# Antibody Fv variants against a Convivina XRE family regulator

The target is a DNA-binding XRE family transcriptional regulator from Convivina.

Target sequence: MTFGSVKDDLRFQAVVVNDGRIEERDQRIYDNFREASNRVRVLTERTGKVWAFTTIKPNQYVNKFKQAREATGLSQEELALKSGVNLKAIRSLEVGKGNAGSYVLSRLSQWLNTPVDVMKGWN

Starting Fv, numbered sequentially along each chain: VH: EVQLVQSGAEVKKPGSSVKVSCKASGGTSSIYYISWVRQAPGQGLEWMGVIFPDSDTPNYAQKFQGRVTITADESTSTAYMELSSLRSEDTAVYYCARGSMSAPPLLLQYWGQGTLVTVSS VL: NFMLTQPHSVSESPGKTVTISCTRSSGSIGGGYVQWYQQRPGSAPTTVIYEDKRRPSGVPDRFSGSIDSSSNSASLTISGLKTEDEADYYCQSSDSRGITWVFGGGTKLTVL

A model of the two together, with the target as the first chain:
Amino acid sequence: MTFGSVKDDLRFQAVVVNDGRIEERDQRIYDNFREASNRVRVLTERTGKVWAFTTIKPNQYVNKFKQAREATGLSQEELALKSGVNLKAIRSLEVGKGNAGSYVLSRLSQWLNTPVDVMKGWN
Amino acid sequence: EVQLVQSGAEVKKPGSSVKVSCKASGGTSSIYYISWVRQAPGQGLEWMGVIFPDSDTPNYAQKFQGRVTITADESTSTAYMELSSLRSEDTAVYYCARGSMSAPPLLLQYWGQGTLVTVSS
Amino acid sequence: NFMLTQPHSVSESPGKTVTISCTRSSGSIGGGYVQWYQQRPGSAPTTVIYEDKRRPSGVPDRFSGSIDSSSNSASLTISGLKTEDEADYYCQSSDSRGITWVFGGGTKLTVL
């Protein structure tokens, strides 16, 4: 075995599990067990649901903000220009590192063709 | 309540392999992970690796990379640890331990009874 | 990688308080959660502290955990010592991603 050859494709996503089935997925993806554990705690406290995290491969993740933007045909730059939302904020949301507030979500809602209340569940 | 039952003690020759099983019984309604830890006689605990059965993804301590294989069979609620190219210094008690991936996800609440593996020339 | 260094042994009288340290050699102690395990002779370990300071159900509140960033260490404190507390104690933490685990070398607690 050689140093530096260890596979490191493990990622974590918070989920709600009921009867062995995933019913809900959080949009944030972590490569860090501690951050994932903290997210599970926050979501459990905030929603009153029992959250857990599951492991995923990076190429199996589907970010809902990114998916919505791609469905419109807009680039990240075009979405930023049209919505007035900072490009860094859009990029952060699409890699699961953002936390969009009400103002950002209201600006994106029109251009992503998605109600604010639905997009709140993506955060 | 979960109980982890490990396979029985084994005596092995240097250069051979051992495969230890860890079977869970009782209620298991959450996503979980299985960690493997060994303890040589009179020594401390040494982490070997983990498996996340929901994605069938193992991760190994660098010391054991290339010699250890950790697997899980969710249909039988059994995890396995196989260690190859055994040496006398691999003589140890091998433990499996189980944690929940729900809150609190870092609690290793359940431990197996341990499996003594003796490697003698 | 990093190491977790514990004192080899500590001793104290019943009713008193003992603190077992766990010092991290590289990277921040706060970069991974710290767990503490108790192991009595002939038995599997059991968790007495997880996520730095949380107690599993059934663990008495005289067991407490703490983090000290300035010394880059964690501590297990056992107050009101009882003879049944005599055991080996291990700290455990993880790499920056929380995936690779490291155990401390262990501390033998003697209650005299």
């Amino acid at each position: 075995m050689t140093f530096g050859s260890v596979k490191d494709d493990l990622r974590f996503q918070a989920v709600v599990v009921n009867d062995g089935r995933i019913e809900e997925r959080d949009q944030r993806i972590y490569d860090n067990f501690r951050e994932a554990s903290n997210r599970v705690r926050v979501l459990t406290e905030r929603t009153g649901k029992v959250w857990a995290f599951t492991t995923i491969k990076p190429n199996q993740y589907v970010n809902k903000f990114k998916q919505a933007r791609e469905a419109t045909g807009l680039s990240q730059e075009e979405l930023a220009l049209k919505s007035g939302v900072n490009l860094k904020a859009i990029r952060s949301l699409e890699v699961g590192k953002g936390n969009a507030g009400s103002y950002v979500l209201s600006r994106l809602s029109q251009w992503l063709n998605t109600p604010v209340d639905v997009m709140k569940g993506w955060n | 309540e979960v109980q982890l039952v490990q396979s029985g003690a084994e005596v092995k020759k240097p250069g051979s392999s051992v495969k230890v099983s860890c079977k869970a019984s009782g209620g298991t309604s959450s996503i979980y992970y299985i960690s493997w830890v060994r303890q040589a006689p009179g020594q401390g605990l040494e982490w070997m690796g983990v498996i996340f059965p929901d994605s069938d993804t193992p991760n190994y301590a660098q010391k054991f990379q290339g010699r250890v294989t950790i697997t899980a069979d969710e249909s039988t609620s059994t995890a396995y640890m196989e260690l190859s190219s055994l040496r006398s210094e691999d003589t140890a008690v091998y433990y499996c331990a189980r944690g929940s991936m729900s809150a609190p996800p870092l609690l290793l609440q359940y431990w197996g009874q341990g499996t003594l593996v003796t490697v003698s020339s | 990688n990093f190491m977790l260094t514990q004192p080899h042994s500590v001793s104290e009288s019943p009713g008193k308080t003992v603190t077992i340290s766990c010092t991290r050699s590289s990277g921040s102690i706060g970069g991974g959660y710290v767990q503490w395990y108790q192991q009595r002779p002939g038995s599997a370990p059991t968790t007495v502290i997880y996520e730095d300071k949380r107690r599993p159900s059934g663990v008495p509140d005289r067991f407490s955990g703490s983090i000290d960033s300035s010394s880059n260490s964690a501590s297990l404190t056992i107050s009101g010592l009882k003879t049944e507390d005599e055991a080996d104690y291990y700290c455990q933490s993880s790499d920056s991603r929380g995936i690779t685990w490291v155990f401390g070398g262990g501390t033998k607690l003697t209650v005299l």

All structures and outcomes described here are computed predictions that have not been checked by experiment.

## The light-chain loops, CDR-H2 and CDR-H3

Trial 1 makes light-chain R97S in CDR-L3, and predicted binding is essentially unchanged. A long, positive side chain becomes small and neutral, but neither version docks reliably enough to assign contacts. The starting design remains the current lead.

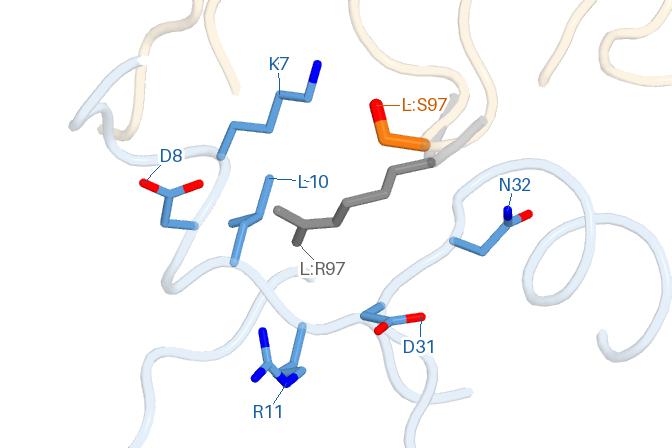
Light-chain R97S, with the old side chain in gray, the new one in orange, and target residues including L10, R11 and D31 in blue. Throughout, dashed lines are the polar contacts of just the one model drawn; the text follows the consensus of the predictions, so the two can differ.

Trial 2, light-chain S28N/R97S, comes out about level in the prediction. The added CDR-L1 substitution exchanges a hydroxyl for an amide, and the binding geometry stays uncertain.

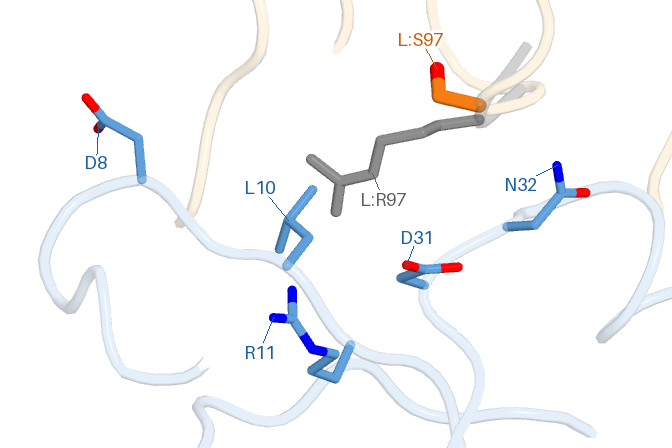
Light-chain R97S with target D8, L10, R11, D31 and N32.

Trial 3 pairs heavy-chain L106T with light-chain E51V, and computed binding goes down. CDR-H3 loses hydrophobic bulk and CDR-L2 a negative charge, but there are no dependable contacts to show which matters.

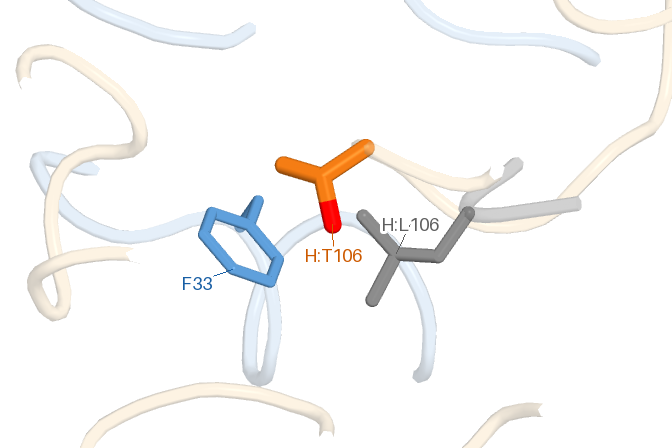
Heavy-chain L106T with target F33, the old binder overlaid on the new pose.

Trial 4, heavy-chain S55D in CDR-H2, is predicted to be harmful. It puts a second carboxylate beside heavy-chain D54, which may disturb the loop, though the modelled complex is too uncertain to confirm this.

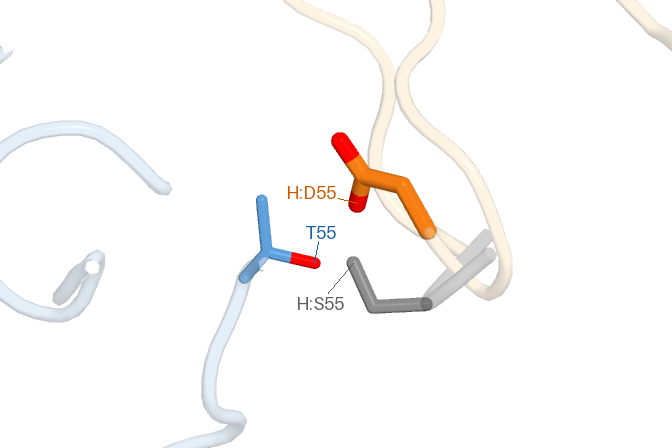
Heavy-chain S55D with target T55.

Trial 5 combines heavy-chain D54H/S102Y with light-chain S96N, leaving predicted binding much the same. CDR-H2 and CDR-H3 each gain a ring and CDR-L3 an amide, without giving the Fv a definite placement.

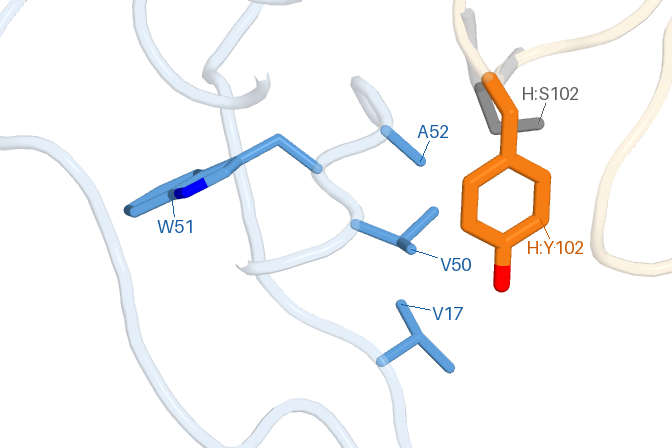
Heavy-chain S102Y with target V17, V50, W51 and A52.

In trial 6, the variant with heavy-chain F52L and light-chain E51D/R97S is predicted to bind worse. R97S alone is neutral on this background, so losing the CDR-H2 ring or shortening the CDR-L2 acid is the likelier cause. Contacts remain unresolved.

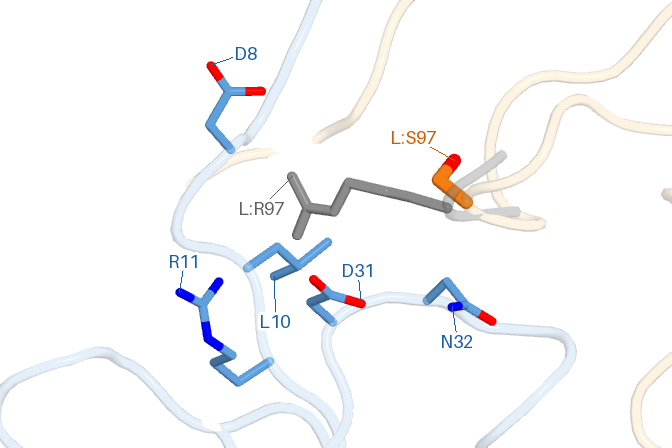
Light-chain R97S with target residues including D8, R11 and D31.

Trial 7, light-chain G31E, is predicted to be harmless. Replacing a flexible CDR-L1 glycine with an acid brings no evident benefit either, and the docking stays ambiguous.

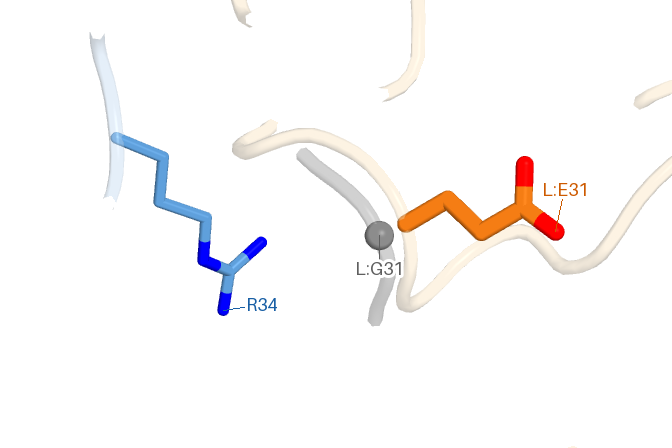
Light-chain G31E with target R34.

Trial 8 joins heavy-chain N59D/S102R to light-chain I99D and comes out behind in the prediction. CDR-H2, CDR-H3 and CDR-L3 each acquire a charge, the last at the cost of a hydrophobic side chain. No trustworthy contacts explain the loss, and the starting design is still the current lead.

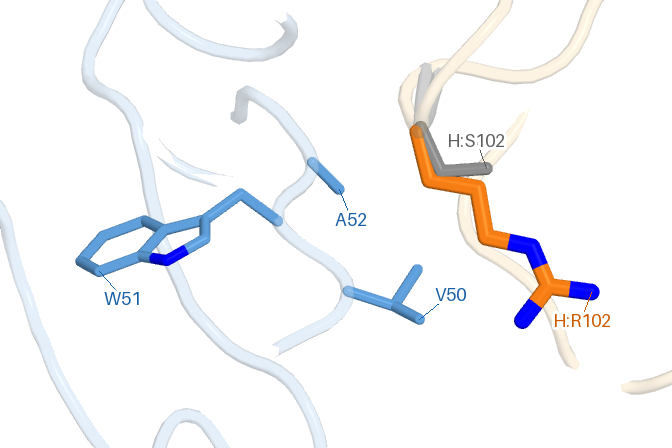
Heavy-chain S102R with target V50, W51 and A52.

Trial 9 makes heavy-chain L106V and light-chain S96R, and predicted binding is improved. The complex is now defined well enough to read. In CDR-L3, R96 forms a salt bridge with D31 in a target loop, while V106 in CDR-H3 only grazes target F33. Arginine offers reach and charge that serine lacks, making the bridge a plausible cause, but neither substitution is tested alone. Both pass into the current lead.

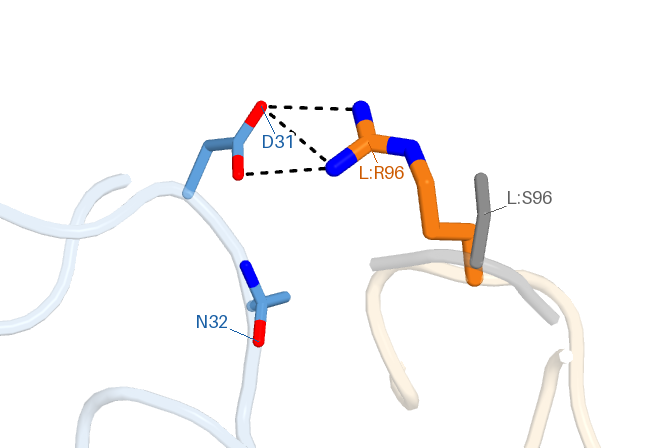
Light-chain S96R with target D31 and N32.

## CDR-H1 and the target strands

In trial 10, with heavy-chain S29F, computed binding goes up. Serine only brushes target G20, whereas phenylalanine rests against both that loop residue and V17 on a target strand. The ring probably covers nonpolar surface that serine cannot reach. Elsewhere, heavy-chain I31 gains contact with target A52, and heavy-chain L107 with target F33. S29F joins the current lead.

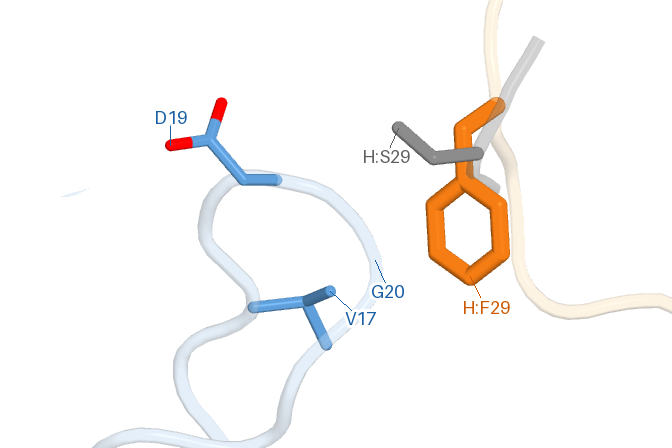
Heavy-chain S29F with target V17, D19 and G20.

## CDR-L3 and CDR-H3 around target F33

Trial 11 applies light-chain R97S to the current lead, and predicted binding is reduced. Arginine donates hydrogen bonds to the backbone of target L10 and D31, despite lying near the positive target R11. Serine keeps only the main-chain hydrogen bond with target F33.

Heavy-chain T57 gains contact with target V6, and light-chain D95 a salt bridge with target K7, but these apparently do not compensate. The same substitution may be neutral in trial 1 because the arginine has no settled partners there.

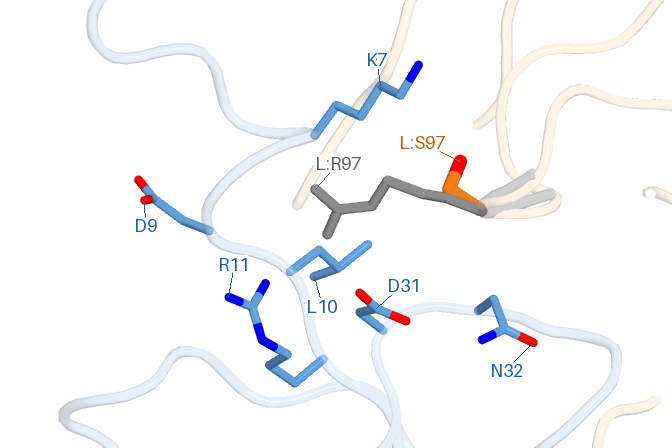
Light-chain R97S with target residues including K7, L10, R11 and D31.

Trial 12, heavy-chain V106L/Q109E, comes out behind in the prediction. V106 has no persistent target contact in the current lead, while the restored leucine lies against target F33, as heavy-chain M101 now does too. Heavy-chain position 109 makes no lasting contact in either form.

Meanwhile, heavy-chain L107 leaves target F33, heavy-chain I31 leaves target A52, and heavy-chain A103 loses its backbone hydrogen bond with target W51. The larger leucine may rearrange CDR-H3, but its effect cannot be separated from that of the new charge.

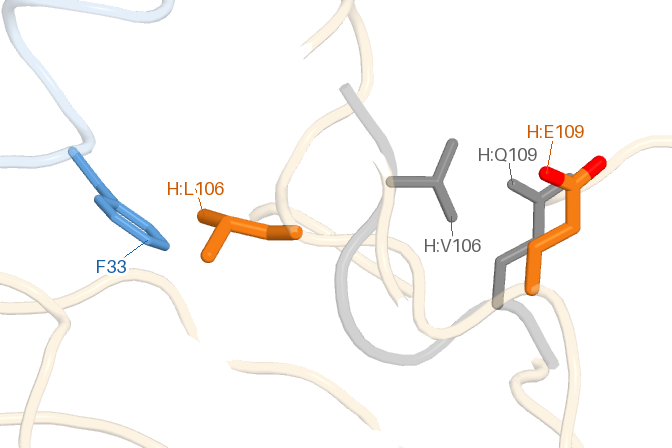
Heavy-chain V106L/Q109E with target F33, the old binder overlaid on the new pose.

## CDR-H2 at target T55

Trial 13 makes heavy-chain S55D on the current lead, and computed binding goes down sharply. Serine hydrogen-bonds to target T55 and has a backbone hydrogen bond with target K57. Aspartate merely leans against K57, forming no salt bridge despite the opposite charges. Heavy-chain D54 also loses its bonds to the side chain and backbone of target T55, and heavy-chain T57 comes away from target L10.

A new bond from light-chain R97 to the backbone of target D8 does not rescue the variant. Together with trial 4, this suggests that the site suits a small hydroxyl and that a second acid disrupts the surrounding hydrogen bonds.

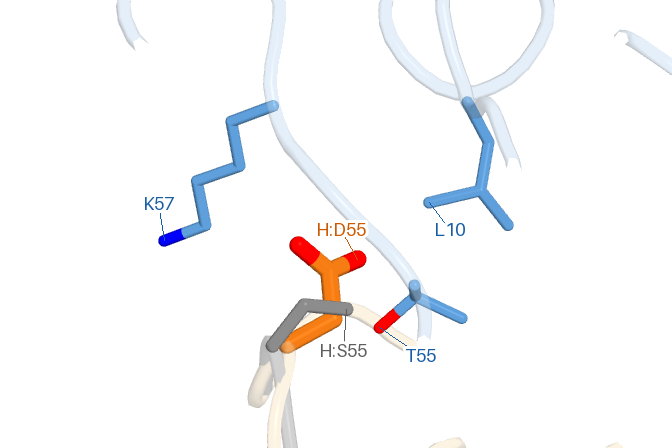
Heavy-chain S55D with target L10, T55 and K57.

## The loops along the target helix

Trial 14 pairs heavy-chain A103G with light-chain G32K, and the variant is predicted to bind far worse. Heavy-chain residue 103 trades its main-chain pairing with target W51 for a backbone hydrogen bond to S37 in the target helix. The new lysine, like the glycine before it, only skims target R34.

The backbone bond to target R34 shifts from light-chain G30 to G31, and heavy-chain P105 also meets that arginine. Heavy-chain V106 replaces L107 against target F33. Glycine may loosen CDR-H3, and lysine may strain CDR-L1 or be repelled by target R34, but the trial does not distinguish these possibilities. Neither substitution is kept.

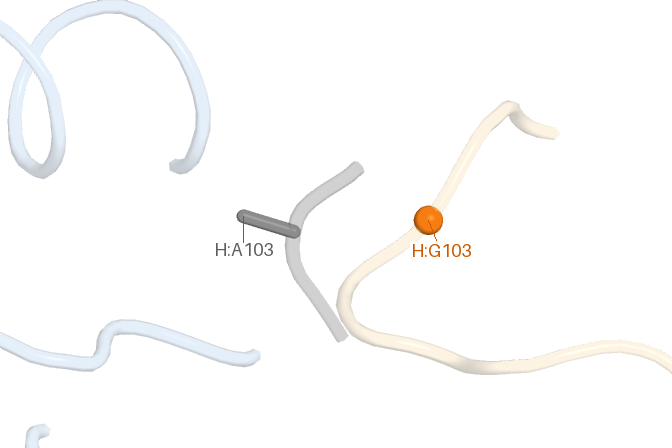
Heavy-chain A103G, with the old binder overlaid on the new pose.

Trial 15 combines heavy-chain P104R/Q109E with light-chain R97S, and predicted binding is improved. Neither heavy-chain position holds a stable target contact before or after. Light-chain S97 again gives up the arginine's side-chain bonds and its proximity to target R11, keeping the backbone bond with target F33.

Other CDR-H3 residues shift: M101 and P105 settle against target F33, and A103 gains a backbone hydrogen bond to target R41 while losing the one with target W51. Heavy-chain I31 and L107 lose contact with target A52 and F33, respectively. Removing the proline may let the loop sit differently on the helix. Since R97S alone is harmful in trial 11, the gain presumably needs one or both heavy-chain substitutions, though neither is isolated. All three are carried forward.

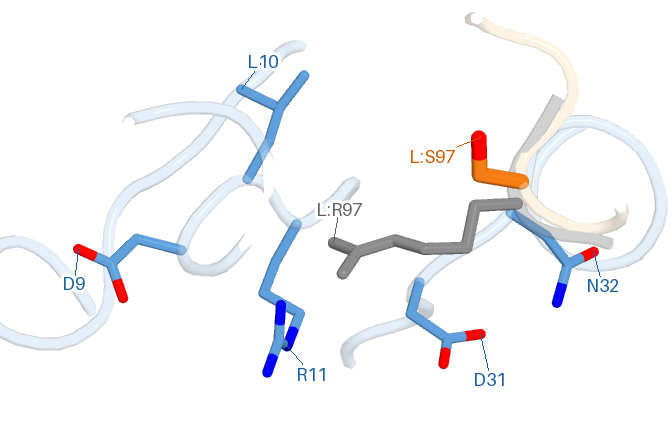
Light-chain R97S with target D9, L10, R11, D31 and N32.

## The whole interface

The best design overall is that of trial 15, carrying heavy-chain S29F/P104R/L106V/Q109E and light-chain S96R/R97S. It is predicted to bind far better than the start, and its interface is modelled with moderate confidence.

Final Fv: VH: EVQLVQSGAEVKKPGSSVKVSCKASGGTFSIYYISWVRQAPGQGLEWMGVIFPDSDTPNYAQKFQGRVTITADESTSTAYMELSSLRSEDTAVYYCARGSMSARPVLLEYWGQGTLVTVSS VL: NFMLTQPHSVSESPGKTVTISCTRSSGSIGGGYVQWYQQRPGSAPTTVIYEDKRRPSGVPDRFSGSIDSSSNSASLTISGLKTEDEADYYCQSSDRSGITWVFGGGTKLTVL

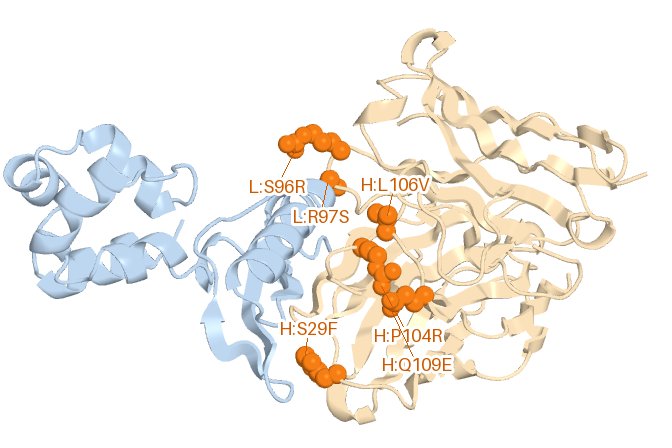
The final complex, with the target in pale blue, the binder in pale orange, and side chains that differ from the start as orange spheres.

The predictions favor a hydrophobic center, with heavy-chain Y33, F52, M101 and P105 around target F33, and light-chain I99 on target L10 and F12. Heavy-chain M101 also pairs with the backbone of target F53. Target V17 takes heavy-chain I31 and a large nonpolar side chain at heavy-chain position 29, where phenylalanine is predicted to help on its own.

Around this center, they favor complementary charges: light-chain E51, D95 and R96 pair with target R41, K7 and D31, respectively. Heavy-chain D54 and the small hydroxyl of heavy-chain S55 hydrogen-bond to target T55, while light-chain G30 and Y33 hold target R34. Most of these roles rest on modelled contacts rather than on single substitutions.

The predictions most clearly disfavor aspartate at heavy-chain position 55, and heavy-chain A103G together with light-chain G32K. Combinations that replace heavy-chain F52, light-chain E51 or light-chain I99 also fall behind. At light-chain position 97, they prefer arginine when it can reach the target backbone, and serine comes out ahead only alongside heavy-chain P104R/Q109E.